# A nanobody against a TPM domain-containing protein, mutation by mutation

The target is a TPM domain-containing protein from Vitreoscilla.

Target sequence, possibly one domain of the full protein: MHTTNRFQRLWRHATASHKKWQQQFPKSLLTRIETLIAASEPKHLGQIRVVIENNMPLSDVWANVSPRERAWQCFGELGVWDTEYNTGVLLYIGWSDRALEIVADRGIARQVDEQVWQKICQQLSQAFVAQQFETGTETALQQLTDVLQAHIPRDGSHIADNELSDEVVVR

Starting nanobody, the first baseline, with residues counted sequentially along the chain: DVQLVESGGGVVQPGGSLRLSCVASGYTSRIIAMGWYRQAPGKEREKVAHISRSGSQRYADSAKGRFTISRDESKNTVYLQMNSLRPEDTAAYYCRAFIMEELDDYWGQGTLVTVSS

Predicted complex (target, then binder):
Amino acid sequence: MHTTNRFQRLWRHATASHKKWQQQFPKSLLTRIETLIAASEPKHLGQIRVVIENNMPLSDVWANVSPRERAWQCFGELGVWDTEYNTGVLLYIGWSDRALEIVADRGIARQVDEQVWQKICQQLSQAFVAQQFETGTETALQQLTDVLQAHIPRDGSHIADNELSDEVVVR
Amino acid sequence: DVQLVESGGGVVQPGGSLRLSCVASGYTSRIIAMGWYRQAPGKEREKVAHISRSGSQRYADSAKGRFTISRDESKNTVYLQMNSLRPEDTAAYYCRAFIMEELDDYWGQGTLVTVSS
């Protein structure tokens, strides 16, 4: 949830506990996410990246960078746009803002309405409120896979290497 | 929208250097990355180098160690420093910009680089 007070948001980001955050996203969950991404990508032309961020840089918080803007910054920084068919997609989890964003490159966005991503993020948010971080994240990745498979399926004539790392970016 | 203008191309001997510039104008606040592509006669356009707004750089294998991409945020300009040029680097070089939440490709008109002995 986005705050309405810049000072409250800055305080939340500045005082975010890495220990509490890491308890919800342990190494075992991160490894599971990477496995699901690897299992997903043969089914479609999409390249999935996941970013889980405890807090964004404080200068960006002060500049009032929104979680969606932050997701696009990560998209650019990680080269998610750098794929043969413009089919990169990023799931951004902003812990301190309680924010979830999916941002997709042009090869996907031309075929998938933004409301589809918003629905996935809303359901993931509900799972997080219910403290179902592992199950919620796994379900969101499956839903993302289903959308990609429906719109940009991999046919048998494409033998493309994995163009992006499957590694979850944790910050 | 965004307009991109390349400059700095020319004719150079093998082993020489050139610095390409790409100036972005218009609605540039939403650019998340810019990069360079090239197209040699009769070939497909290929990636050369890219730089994000935060300064993260990526290079094609053919460019690593010889080319350096950089940016000057105050001038909305991206540079490609090309060293140790080879005849196979001869191509039209194009600047590209990625805009957040926008589906259109933004390309410059290109600048020609010829490396001849």

Every structure and every binding outcome described here is computed, not measured.

## The CDR2 tip and the middle of CDR3

What happens when the baseline takes S54T in CDR2 together with M100K in CDR3? S54 lies at the edge of the interface, only just within reach of the target's E77, while M100 rests against the target's W72.

The modelled interface improves, and this candidate becomes the baseline. T54 now contacts Q73 and hydrogen-bonds to E77. K100 stays against W72 and adds a salt bridge with E69. A positive charge facing E69 probably helps, but the two mutations came together, so neither can claim the gain.

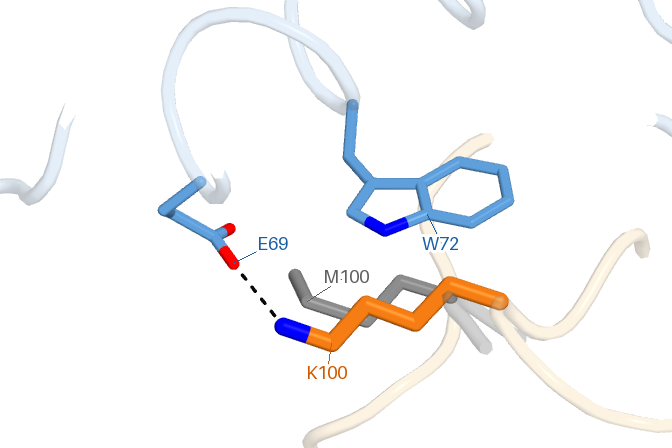
Close-up of M100K, with the old side chain in gray, the new one in orange and the target's E69 and W72 in blue. Dashes in these pictures mark polar contacts in a single prediction; some don't hold up in repeat predictions, and the text doesn't count them.

Can the same stretch of CDR2 take T54G and S56R? T54 holds Q73 and E77, and S56 also sits against E77.

The modelled interface deteriorates sharply, and the baseline stays. The model finds no reliable placement for either new residue, so their contacts can't be read. Glycine has no side chain to replace threonine's contacts, which may be part of the problem. The share due to S56R is unknown.

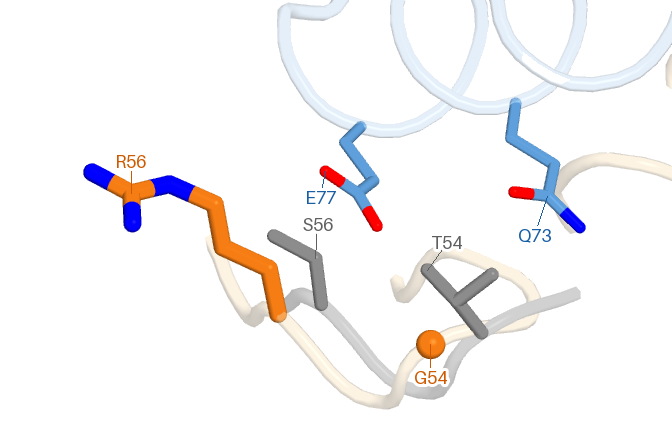
Close-up of T54G and S56R, with the target's Q73 and E77.

## CDR1 over W72, and the end of CDR3

Would a longer, more flexible side chain serve CDR1 better, as in I32M? I32 packs against the target's W72 and F75.

The modelled interface deteriorates, so I32 stays. M32 keeps W72 but trades F75 for Q73. Elsewhere, the binder's T54 loses Q73 and its F98 loses D105 and R106, while E101 gains a hydrogen bond to W72. Giving up the aromatic F75 for a polar neighbor may account for some of the loss.

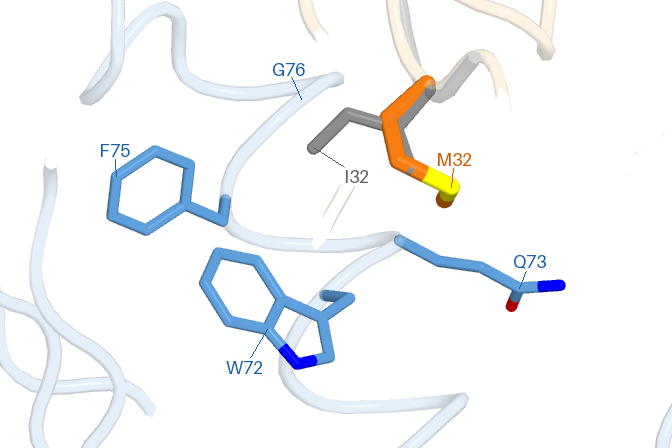
Close-up of I32M, with the target's W72, Q73, F75 and G76.

What does D105S do near the end of CDR3? D105 forms a salt bridge with the target's R106.

The modelled interface deteriorates sharply, and D105 is kept. S105 has no dependable modelled position. Serine is neutral, so it can't form a salt bridge with R106, and that is the likeliest reason for the drop.

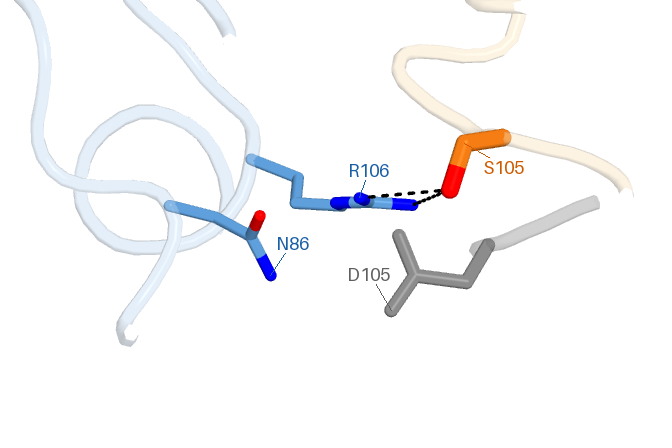
Close-up of D105S, with the target's N86 and R106.

## CDR2 beside E77

How does S56D fare? S56 is a small polar residue in contact with the target's E77.

The modelled interface deteriorates, and the baseline is unchanged. D56 still touches E77, but now two negative charges sit close together, which probably costs binding. The binder's I32 also loses F75, although E101 gains a hydrogen bond to W72.

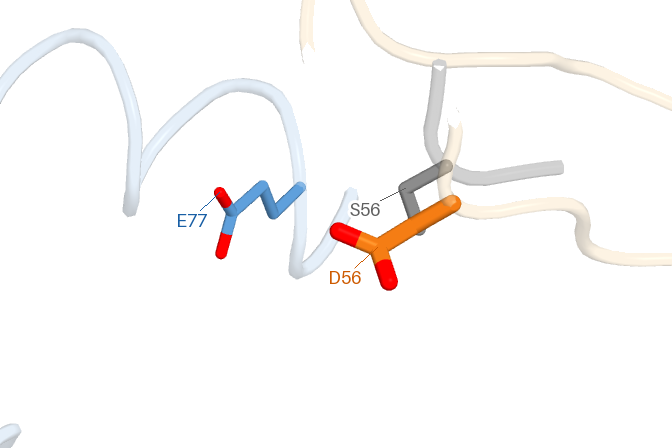
Close-up of S56D, with the target's E77.

And if the same serine becomes nonpolar, through S56V? The starting point is again S56 against E77.

This time the modelled interface improves, and V56 joins the baseline. Valine also rests on E77, without bringing a like charge. Nearby, the binder's R96 gains contact with W81 while K47 loses its packing on D82. These modest shifts don't fully explain the gain.

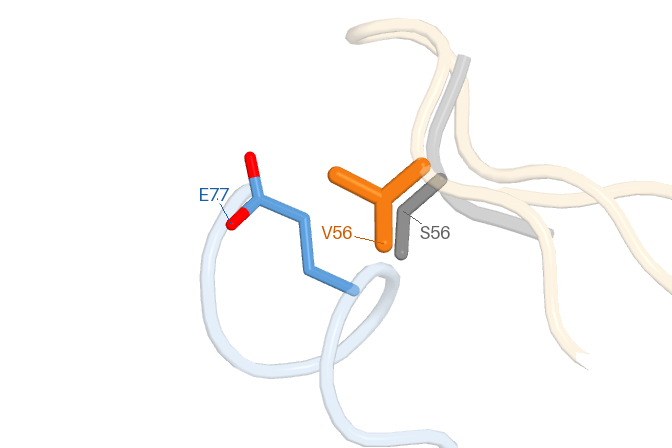
Close-up of S56V, with the target's E77.

## Along CDR3

Does lengthening an acidic side chain matter in D104E? D104 sits at the fringe of the interface, with R106 its only target neighbor, and a distant one.

The modelled interface holds about level, and the baseline keeps D104. E104 is just as marginal. The charge is unchanged and neither residue makes a firm contact, so a neutral result is unsurprising.

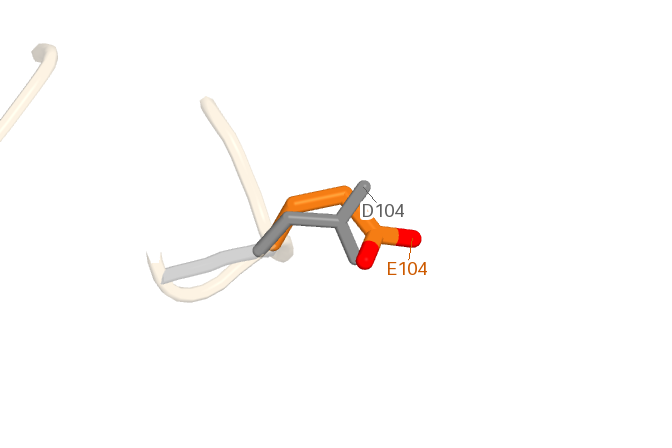
Close-up of D104E, where no target residue is close enough to be drawn.

Can a polar ring replace a greasy side chain, as in L103H? L103 packs against the target's R106, A109 and R110, and its backbone hydrogen-bonds to R110.

The modelled interface deteriorates, and L103 remains. H103 keeps A109, R110 and the backbone hydrogen bond but loses R106. The binder's E101 also loses its salt bridge with R68, while K47 regains D82. Histidine is more polar than leucine, so it is probably a poorer match for this packing.

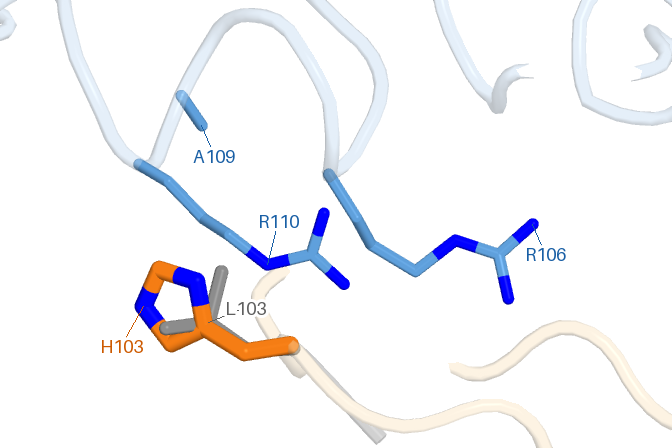
Close-up of L103H, with the target's R106, A109 and R110.

What if two larger contacts change at once, through R96W and F98L? R96 packs on W81 and forms a salt bridge with D82, despite lying near the like-charged R106. F98 touches W72, F75, W81 and R106.

The modelled interface deteriorates sharply, and both original residues stay. W96 keeps W81 but has no charge to pair with D82. L98 keeps W81 and R106 but loses W72 and F75. Lost charge pairing and lost aromatic contact are both plausible causes, and this candidate can't separate them.

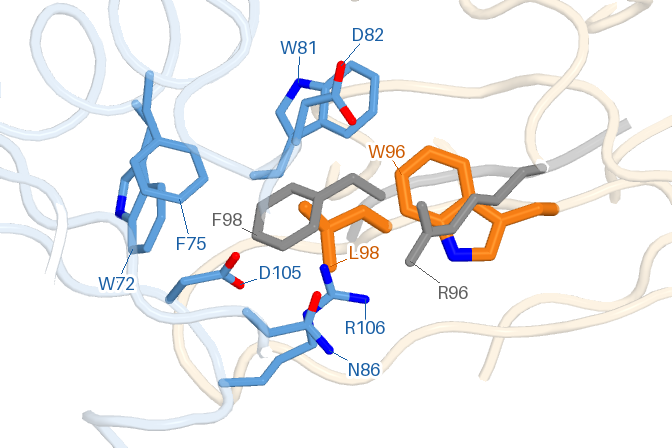
Close-up of R96W and F98L, with the target's W72, F75, W81, D82, N86, D105 and R106.

Is a hydroxyl on that aromatic ring useful when F98Y comes with E101L? F98 has the same four contacts as before, and E101 packs on W72 while forming a salt bridge with R68.

The modelled interface deteriorates, so the baseline stands. Y98 gains packing and a hydrogen bond with D105 but loses W72. L101 still packs on W72, but an uncharged leucine can't pair with R68. That loss may outweigh the new hydrogen bond, though the mutations weren't tried separately here.

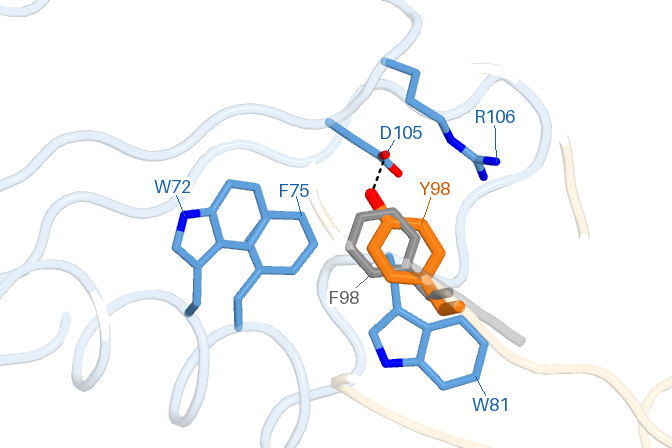
Close-up of F98Y, with the target's W72, F75, W81, D105 and R106.

## CDR2 and CDR3 together

Can valine stand in for two charged residues, in R58V and D105V? R58 in CDR2 packs on the target's L78, and D105 in CDR3 holds its salt bridge with R106.

The modelled interface deteriorates sharply, and neither mutation is kept. V58 makes only slight contact with E77, and V105 only slight contact with R106. Other contacts shift too, including the loss of E101's salt bridge with R68. Losing the D105 charge is a likely contributor, as D105S also fared badly. The effect of R58V alone remains unknown.

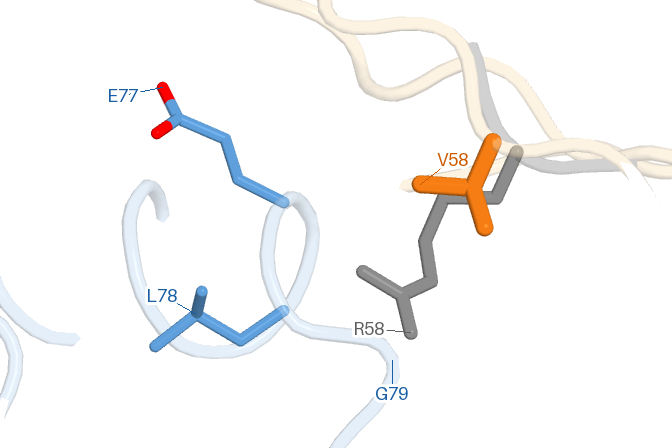
Close-up of R58V, with the target's E77, L78 and G79.

What follows from S52N and E101N? S52 in CDR2 packs on G76 and E77, while E101 again joins R68 and W72.

The modelled interface deteriorates sharply, and the baseline is retained. Neither asparagine has a trustworthy modelled position. Asparagine is neutral, so E101N removes the charge that pairs with R68, a probable part of the loss. S52N may contribute as well.

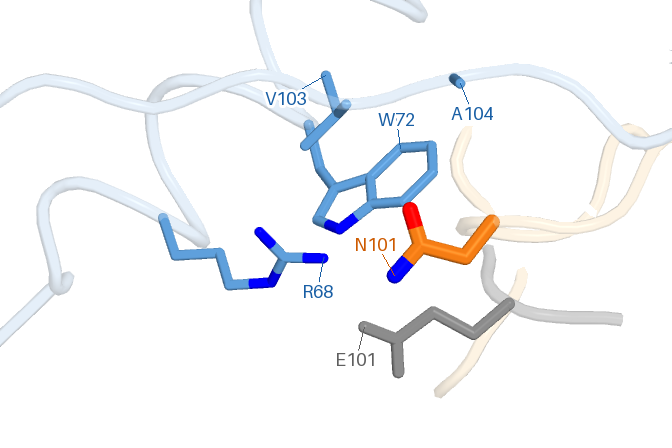
Close-up of E101N, the variant laid onto the earlier design's pose, with the target's R68, W72, V103 and A104.

## CDR1 and its supporting residues

Does I32M behave differently when M34I accompanies it? I32 now packs on W72 in the baseline, while M34 has no steady contact with the target.

The modelled interface improves, and the pair enters the baseline. M32 packs on W72 and Q73, and I34 still has no steady target contact. Elsewhere in the binder, A33 gains G76, K47 gains D82, and H50 hydrogen-bonds to the backbone of G76. Since I32M alone did worse earlier, the benefit seems to depend on the residue at 34, perhaps through packing inside the binder.

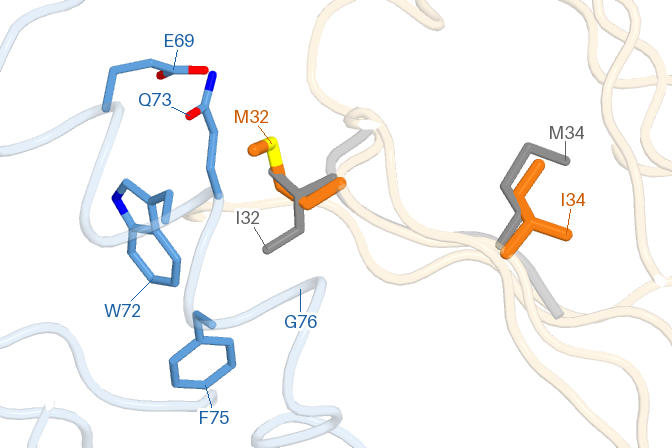
Close-up of I32M and M34I, with the target's E69, W72, Q73, F75 and G76.

Can position 32 go back to isoleucine while CDR3 changes, in M32I and F98Y? M32 touches W72 and Q73, and F98 touches W72, F75, W81 and R106.

The modelled interface deteriorates sharply, and the baseline holds. I32 reaches W72, F75 and G76, while Y98 gains D105 but gives up W72. The new contacts alone don't explain so large a drop, and the pair doesn't show which mutation matters more.

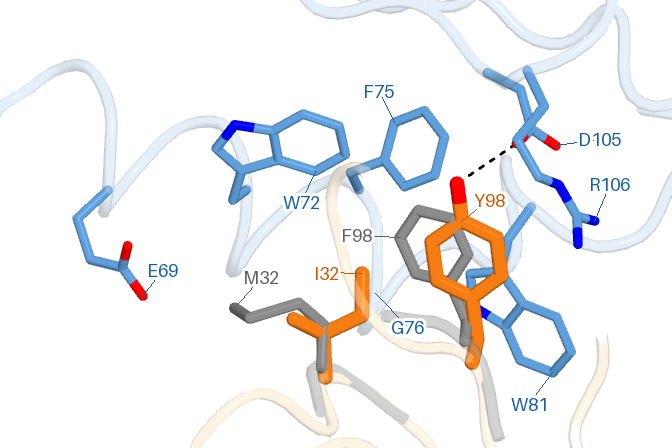
Close-up of M32I and F98Y, with the target's E69, W72, F75, G76, W81, D105 and R106.

And what does M32I do by itself? M32 has the same two contacts, W72 and Q73.

The modelled interface again deteriorates sharply, so M32 stays. I32 touches W72 and G76 but not Q73, and the binder's H50 loses its hydrogen bond to the backbone of G76. With I34 beneath it, the longer methionine appears to suit this site better.

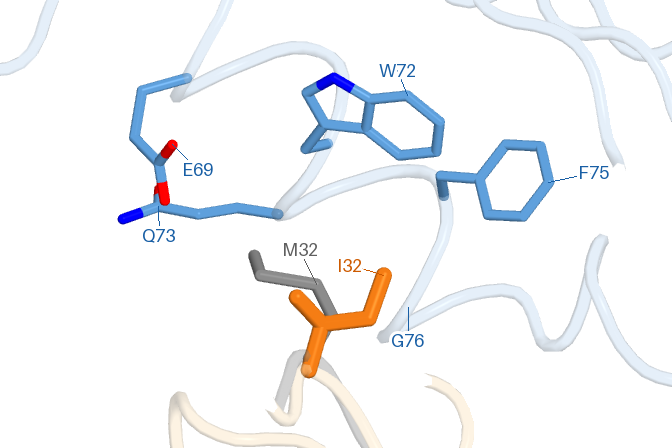
Close-up of M32I, with the target's E69, W72, Q73, F75 and G76.

Is there room for more bulk in G35I and H50F? G35 lies at the margin near W81. H50 packs on W81 and hydrogen-bonds to the backbone of G76 and E77.

The modelled interface deteriorates sharply, and both original residues remain. Neither new residue has a position worth interpreting. Phenylalanine's side chain can't form hydrogen bonds, so H50F probably sacrifices those, but the bulk added by G35I could be just as harmful.

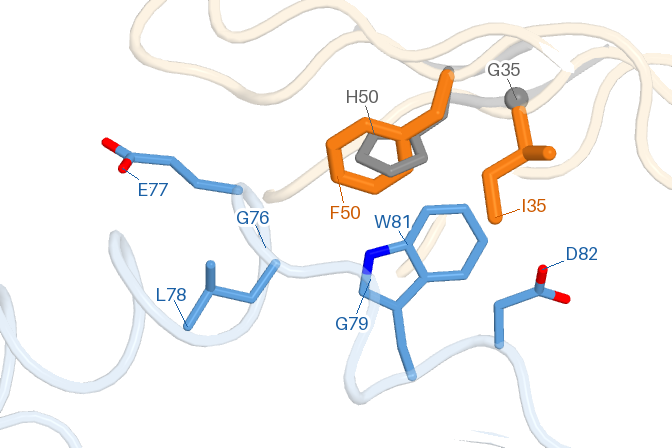
Close-up of G35I and H50F, the variant laid onto the earlier design's pose, with the target's G76, E77, L78, G79, W81 and D82.

The best design is therefore the baseline carrying I32M, M34I, S54T, S56V and M100K. Its modelled interface is far better than the starting one.

Final nanobody sequence: DVQLVESGGGVVQPGGSLRLSCVASGYTSRIMAIGWYRQAPGKEREKVAHISRTGVQRYADSAKGRFTISRDESKNTVYLQMNSLRPEDTAAYYCRAFIKEELDDYWGQGTLVTVSS

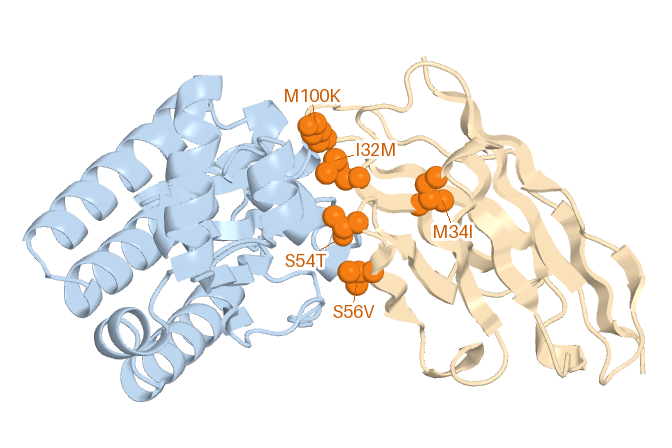
The whole final complex, with the target in pale blue, the binder in pale orange and the side chains that differ from the start as orange spheres.

## What this target wants from a binder

The predictions favor a binder that matches the target's charges while covering its aromatic patch. D105 is the clearest case: it pairs with R106, and the serine swap alone is costly. E101 opposite R68, R96 opposite D82 and K100 opposite E69 follow the same logic, though each was tested only alongside another mutation.

Around W72, F75 and W81, the predictions favor a large aromatic at 98. Phenylalanine is the safest choice, as leucine and tyrosine appeared only in losing pairs. At 103, a greasy leucine is favored over histidine.

In CDR2, a small nonpolar residue suits position 56, and a negative charge beside E77 is best avoided. Threonine at 54 looks useful, and H50 is worth keeping, but neither was isolated.

CDR1 calls for choosing 32 and 34 together: methionine at 32 is favored with isoleucine at 34, but not with methionine there. A residue without target contact can still decide which neighbor works.